Mutational analysis of a minibinder against a bacterial DUF3024 domain-containing protein

Target, a bacterial DUF3024 domain-containing protein: MIDNKDIISMAEVQIRSFVESKRPQDIEVRKKLDFGYSWDGQTALLFEIRPQWNNPAHILHIEFAKIKYIKSSKQWKLYWRRASGKWEAYEPIPSSDNLQELITEISHDGYGCFFG

Starting minibinder, 93 residues: SLRDELFEVIKRRNPGISEVDFERIYRRIRNLAAFIAREFGVEEDEILKEMLEELKERIREELGDEELDNSEIRAYVRDFDQDFYRRFKRENQ

The two are predicted to dock like this:
């Protein structure tokens, strides 16, 4: 029987691995666009890292995906971010008991919700 | 072309946009058009035309003279894409 502690302890490794796979290898490209994440033990926020266009000394973190674990149902919920800043459920697969399934959806981005 | 027309409309609101940045936006629109075409059995080129014409009109009507940076333009187009898809899905079920 897999409990919440086991699921959560594995989650950051999966999220970090995905984000590292998106980071450009070339340091000069990273100065223009890079990727990061935050993880608080339940919720991951994935973000782009880029300089502000008209003030390049100011570095922006532009959140594009939220992945939240719900302990009562043992489900992960996936959200994308509207222009308003509002988080909206990812309609094609709003939840899954398999975090890797949601990461694959983000990576594929078939609905154009996350990258672009 | 409709692609070039969209680029000009966006460039008016974001003069600093590069062709590479625009290609990212355009590719996302094309990918969604391809997905809709597959899901509903319709012609991809016809969906793409409809999306590009409607997006161009909405930018002109809603953004006026407002200048937007790259991330704001991308988010606006992303909202449009999702609104288009949801409406299309509702009307074609």
């Amino acid at each position: 029987m897999i409990d919440n502690k086991d699921i959560i302890s594995m989650a950051e490794v999966q999220i970090r691995s995905f984000v590292e796979s998106k980071r450009p290898q070339d340091i000069e490209v990273r100065k223009k666009l890079d990727f990061g994440y935050s993880w608080d033990g339940q919720t991951a926020l994935l973000f782009e890292i880029r300089p502000q266009w008209n003030n390049p000394a100011h570095i922006l973190h532009i959140e594009f995906a939220k992945i939240k674990y719900i302990k009562s149902s043992k489900q992960w919920k996936l959200y994308w971010r509207r222009a308003s800043g509002k988080w909206e459920a990812y309609e094609p697969i709003p939840s899954s008991d398999n975090l890797q399934e949601l990461i694959t959806e983000i990576s594929h981005d078939g609905y154009g919700c996350f990258f672009g | 072309s409709l692609r070039d027309e969209l680029f000009e409309v966006i460039k008016r609101r974001n003069p600093g946009i590069s062709e590479v940045d625009f290609e990212r936006i355009y590719r996302r629109i094309r990918n969604l058009a391809a997905f809709i075409a597959r899901e509903f059995g319709v012609e991809e080129d016809e969906i793409l035309k409809e999306m590009l014409e409607e997006l161009k009109e909405r930018i002109r009507e809603e953004l006026g003279d407002e200048e937007l940076d790259n991330s704001e333009i991308r988010a606006y187009v992303r909202d449009f894409d999702q609104d288009f898809y949801r409406r299309f899905k509702r009307e074609n079920q």

The target site combined strands carrying Glu48, Arg50, Ile62, Trp80, Arg82 and Glu88 with loops that included the C-terminal stretch from Asp109 to Gly116. Binder helix 4 contacted both strands and loops, while helix 2 mainly met the C-terminal stretch. All structures and effects on binding were computed rather than measured. Each step mutated the best design so far, termed the baseline, and only variants that ranked better were carried forward.

1. Arg86Pro was computed to be unfavorable. The arginine, in helix 4, had formed salt bridges with target Glu88 and Glu91, despite lying near target Arg82. The variant could not be placed reliably, plausibly because proline both removes the charge and disrupts helices.

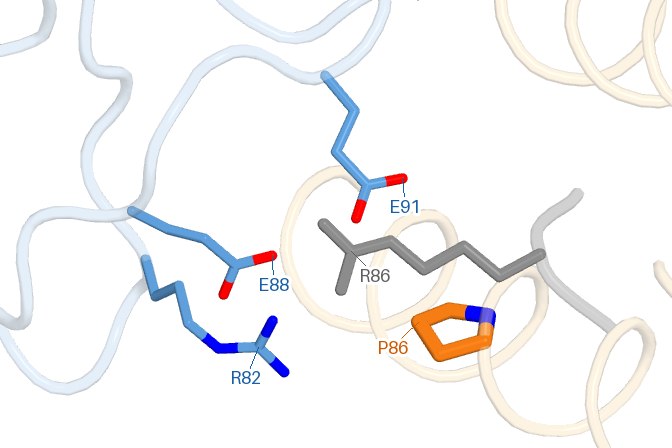
Arg86Pro, with the old side chain in gray, the new one in orange, and target Arg82, Glu88 and Glu91 in blue. Throughout, dashed lines are the polar contacts of just the one model drawn; the description keeps to bonds found in a majority of the models.

2. Arg74Phe left the ranking essentially unchanged. This helix 4 arginine had paired with target Glu48 and hydrogen-bonded to the Gly116 backbone, whereas phenylalanine retained only the packing against Gly116. Relief of repulsion from nearby target Arg50 may have offset the losses.

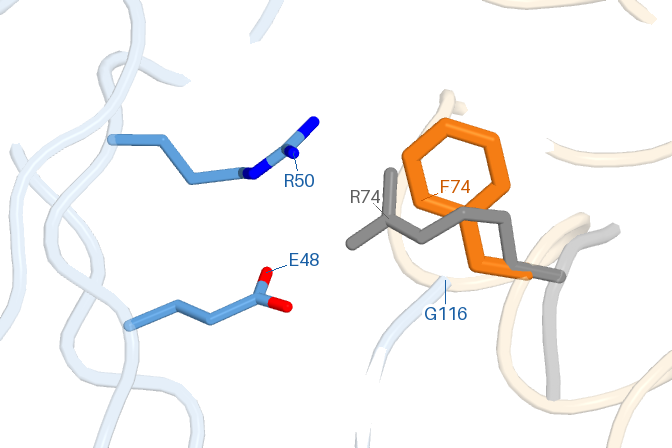
Arg74Phe with target Glu48, Arg50 and Gly116.

3. The Arg78Glu variant was predicted to bind more weakly. Arginine had reached from helix 4 to target Gly112 and Cys113, and no dependable pose emerged with glutamate. An acid may be poorly suited to the backbone carbonyls of this loop.

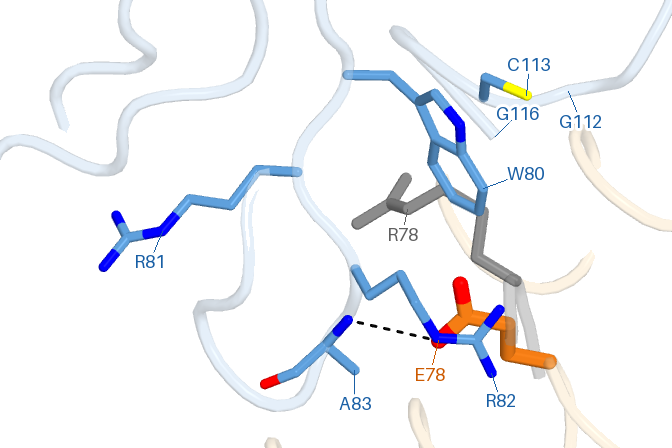
Arg78Glu with target Trp80, Arg82, Gly112 and Cys113.

4. Together, Arg28Lys and Arg78Lys were computed to be neutral. On helix 2, Lys28 preserved the salt bridge to target Asp109 and the hydrogen bond to the Phe115 backbone. Lys78 stayed against target Gly112 and Cys113, adding contact with Trp80 and a hydrogen bond to the Cys113 backbone. Lysine thus appeared able to stand in for arginine here.

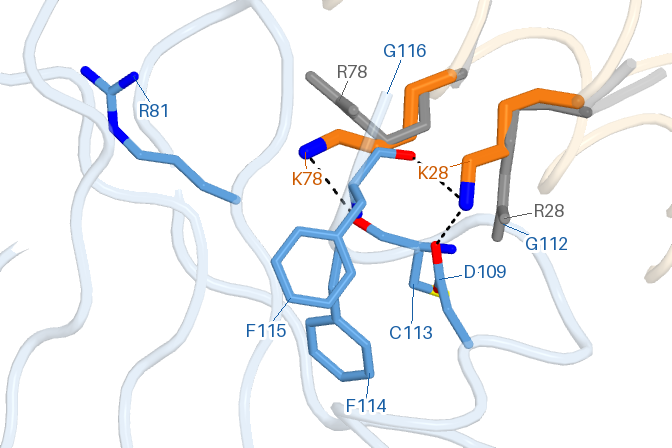
Arg28Lys and Arg78Lys with target Asp109, Gly112, Cys113 and Phe115.

5. Asp21Asn combined with Arg78Glu ranked worse. Asp21, in helix 2, had only grazed target Arg50, and the variant's binding mode was uncertain. Arg78Glu had been unfavorable alone and could account for the result, leaving the effect of Asp21Asn unresolved.

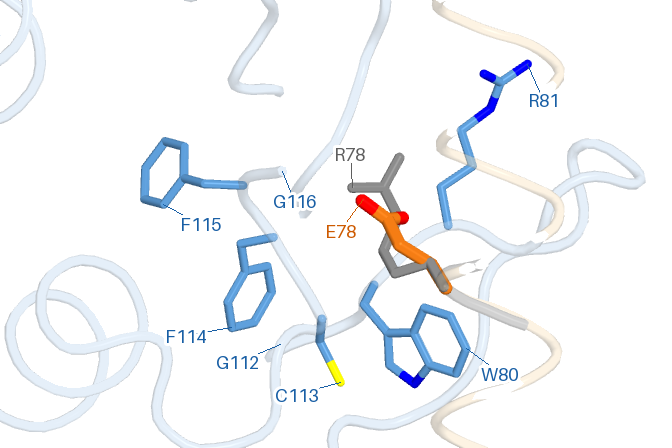
Arg78Glu, with the variant laid onto the earlier design's pose, beside target Trp80, Gly112, Cys113 and Phe114.

6. With Ala75Val and Asp83Leu, the design was predicted to bind more weakly. In helix 4, Ala75 had rested against target Ala83, and Asp83 had formed a salt bridge with target Arg82. No reliable complex was obtained, so crowding by valine and loss of the charge pair both remained possible causes.

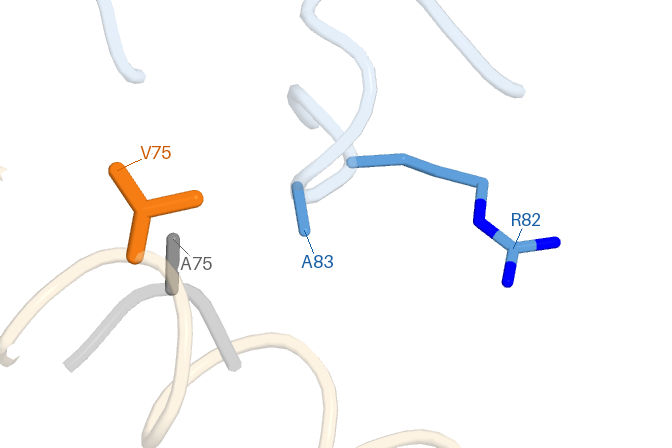
Ala75Val with target Arg82 and Ala83.

7. Ala34Gly with Asp81Leu ranked better and became the baseline. Neither original residue had steadily contacted the target, nor did Gly34 in helix 2, while Leu81 in helix 4 only brushed target Gly112. Elsewhere, binder Arg24 no longer lay close to target Arg50. Reduced repulsion may have helped, but the contacts did not clearly explain the gain.

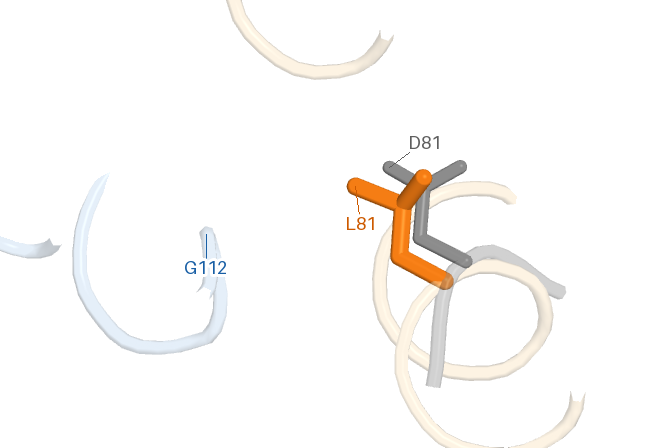
Asp81Leu with target Gly112.

8. Arg28His and Asp79Glu were jointly computed to be strongly unfavorable. Arg28 had engaged target Asp109 and Phe115, while Asp79 in helix 4 had paired with target Arg82 and hydrogen-bonded to the Ala83 backbone. The variant lacked a trustworthy pose. Histidine is shorter and mostly uncharged, and glutamate is longer than aspartate, so either could have upset these interactions.

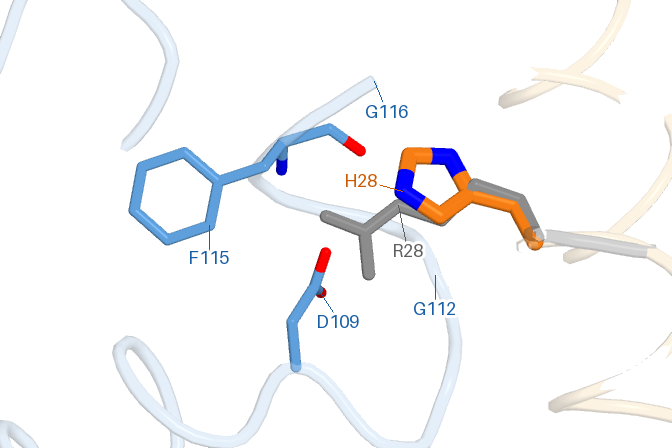
Arg28His, with the variant laid onto the earlier design's pose, beside target Asp109, Gly112, Phe115 and Gly116.

9. The combination of Glu39Gln, Arg78Lys and Asp83Glu ranked far worse. Previously, Glu39 in helix 2 had lightly touched target Tyr111, Arg78 had lain against target Cys113, and Asp83 had paired with target Arg82. The new contacts could not be established. Since Arg78Lys had been tolerated in step 4, albeit in another background, suspicion fell more on the other two mutations.

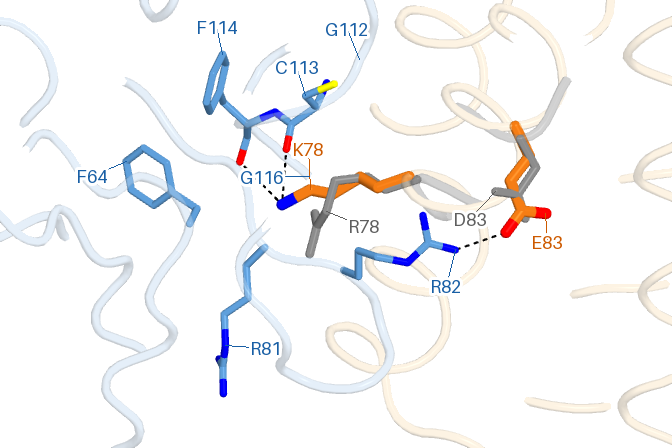
Arg78Lys and Asp83Glu with target Arg82, Gly112, Cys113 and Phe114.

10. A variant carrying Arg28Ser and Gln82Thr was predicted to bind much more weakly. Gln82, in helix 4, had fitted against target Trp80 and Cys113 and hydrogen-bonded to the Tyr111 backbone. No convincing pose was found. Threonine probably lacked this reach, and serine could not replace the salt bridge to target Asp109, but their effects were not separable.

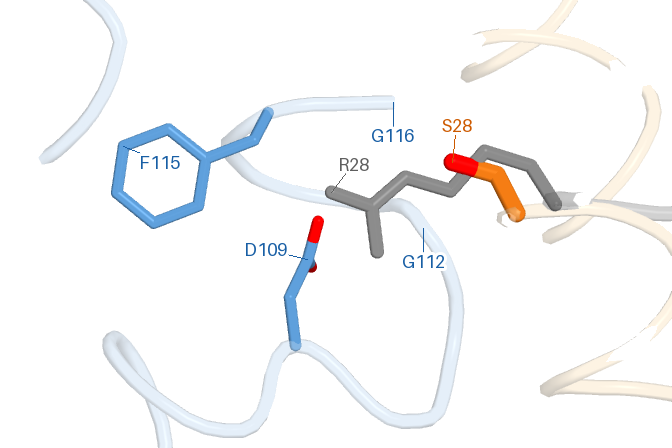
Arg28Ser with target Asp109, Gly112, Phe115 and Gly116.

11. Phe35Tyr, Glu39Asp and Asp83Glu together were computed to be highly unfavorable. The first two altered helix 2 residues facing target Tyr111, and the variant's placement was uncertain. As in step 9, lengthening Asp83 may have disturbed its pairing with target Arg82, although both steps also changed binder Glu39.

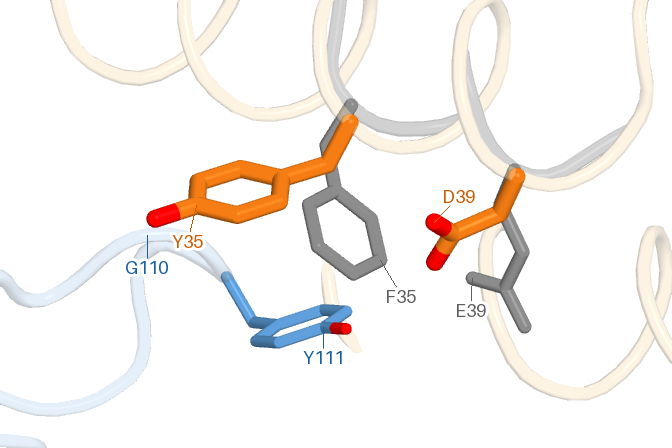
Phe35Tyr and Glu39Asp with target Gly110 and Tyr111.

12. With Ser71Leu alone, the design was predicted to bind much more tightly, and the mutation was kept. Serine, early in helix 4, had scarcely reached target Ile62, whereas leucine packed against both Ile62 and Arg50. The larger side chain probably covered a nonpolar patch formed by the isoleucine and the aliphatic stem of the arginine.

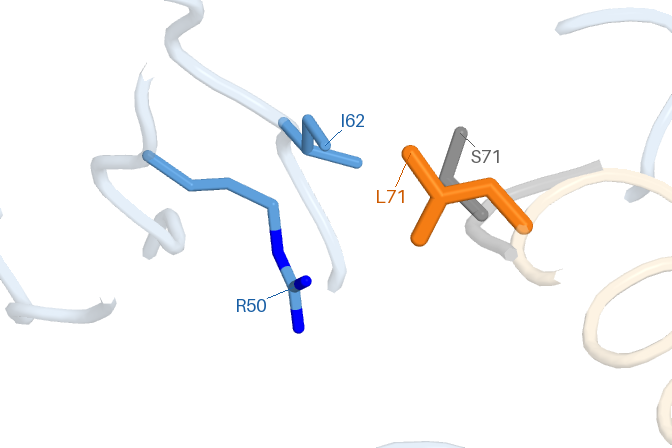
Ser71Leu with target Arg50 and Ile62.

13. Leu32Phe with Ala75Asn ranked worse. Phe32 in helix 2 still met target Tyr111, Asn75 still met target Ala83, and binder Lys89 gained a salt bridge to target Glu91. These contacts did not explain the decline, although the bulkier residues may have fitted less well.

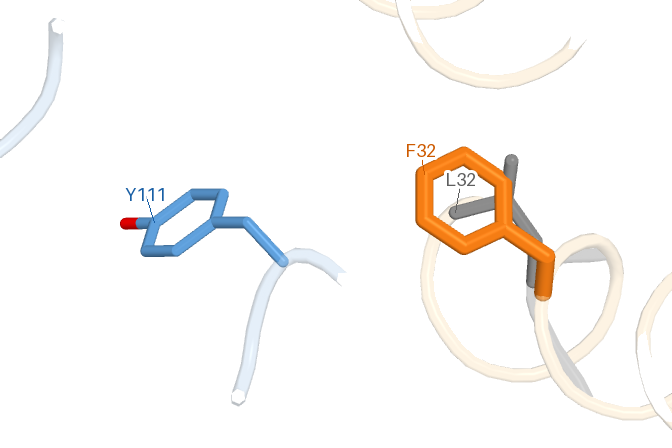
Leu32Phe beside target Tyr111, with the old binder laid onto the new pose.

14. The pair Phe35Val and Arg86Lys was computed to be strongly favorable and entered the baseline. Valine retained contact with target Tyr111 but not His108 or Gly110. Lys86 kept the salt bridge to target Glu88 and still touched Glu91, but lost its hydrogen bond to the Ala89 backbone. The salt bridge to target Glu91 passed to binder Lys89, and binder Arg78 gained a hydrogen bond to the target Cys113 backbone. The smaller residues may have let the helices seat better, though neither could be credited alone.

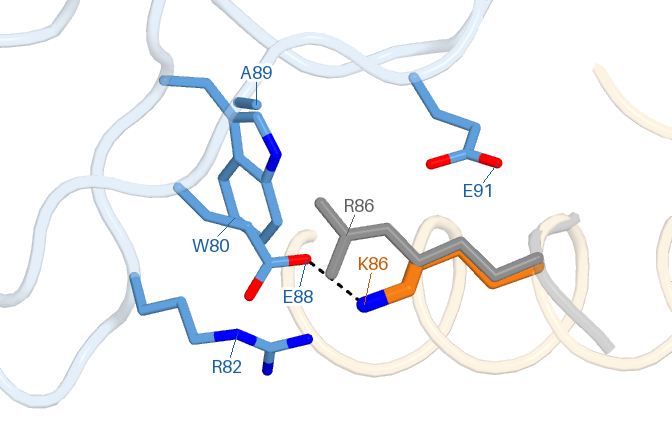
Arg86Lys with target Trp80, Arg82, Glu88, Ala89 and Glu91.

15. Arg28Lys, Glu66Lys and Asn70Tyr together ranked better, and all were retained. Lys28 maintained the salt bridge to target Asp109 and contacted Gly112 in place of Phe115. Lys66, in a binder loop, made no lasting contact, and Tyr70 in helix 4 just reached target Gly116. Binder Arg78 exchanged its hydrogen bond to the target Cys113 backbone for one to Phe114 and left Trp80. The gain could not be assigned to any one mutation.

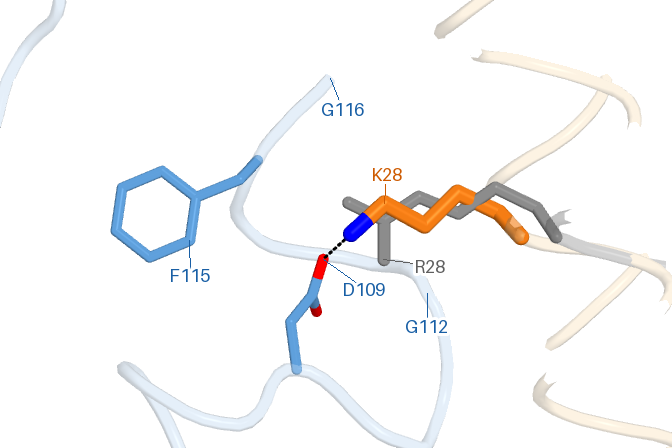
Arg28Lys with target Asp109, Gly112, Phe115 and Gly116.

16. Arg74Leu was computed to be unfavorable. Leucine still lay against target Gly116 but lost the hydrogen bond to it and the salt bridge to Glu48. Phenylalanine had lost these without penalty in step 2, so the difference may reflect side-chain shape or the newer baseline. Here, binder Leu71 also lost contact with target Ile62, as did binder Asp69 with target Trp53.

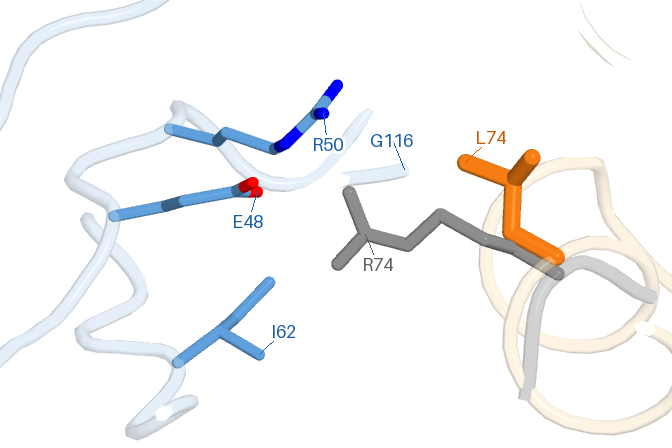
Arg74Leu with target Glu48, Arg50, Ile62 and Gly116.

17. Glu43Asn, Ala75Gly and Leu81Met together ranked about level with the baseline and were not adopted. Binder loop position 43 had no steady target contact before or after. Gly75 only skimmed target Ala83, and Met81 only skimmed target Tyr111 and Gly112. Packing was also lost between binder Asp79 and target Ala83, and between binder Tyr85 and target Pro92, suggesting some tolerance for looser contact there.

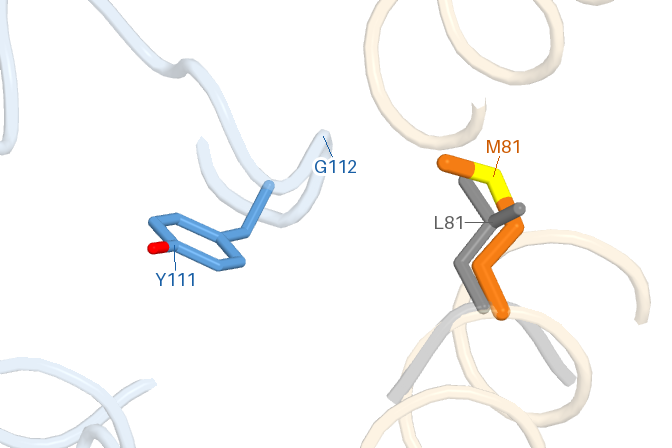
Leu81Met with target Tyr111 and Gly112.

The best design came from step 15 and ranked far better than the start, with a confidently predicted interface. It carried Arg28Lys, Ala34Gly, Phe35Val, Glu66Lys, Asn70Tyr, Ser71Leu, Asp81Leu and Arg86Lys.

Final sequence: SLRDELFEVIKRRNPGISEVDFERIYRKIRNLAGVIAREFGVEEDEILKEMLEELKERIREELGDKELDYLEIRAYVRDFLQDFYKRFKRENQ

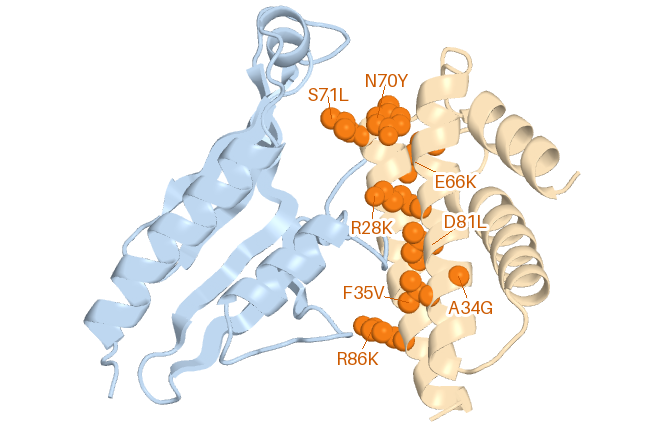
The final complex, with the target in pale blue, the binder in pale orange, and side chains that differ from the start as orange spheres.

Overall, the predictions favored a binder whose helix 4 combined nonpolar packing with complementary charges. The clearest single gain came from leucine at position 71, against target Ile62 and Arg50. Binder Arg74 paired with target Glu48, binder Asp79 and Asp83 with target Arg82, and binder Lys86 and Lys89 with target Glu88 and Glu91. At the target's C-terminal loop, the preferred binder residues were arginine or lysine at 28 for target Asp109, Arg78 and Gln82 for hydrogen bonds to the backbone, and Leu32, Val35, Glu39 and Tyr85 around target Tyr111.

The predictions argued against glutamate at binder position 78, proline at 86 and leucine at 74. On the weaker evidence of combined mutations, they also favored keeping position 28 positive and position 75 small, and avoiding even conservative changes at Glu39, Asp79, Gln82 and Asp83.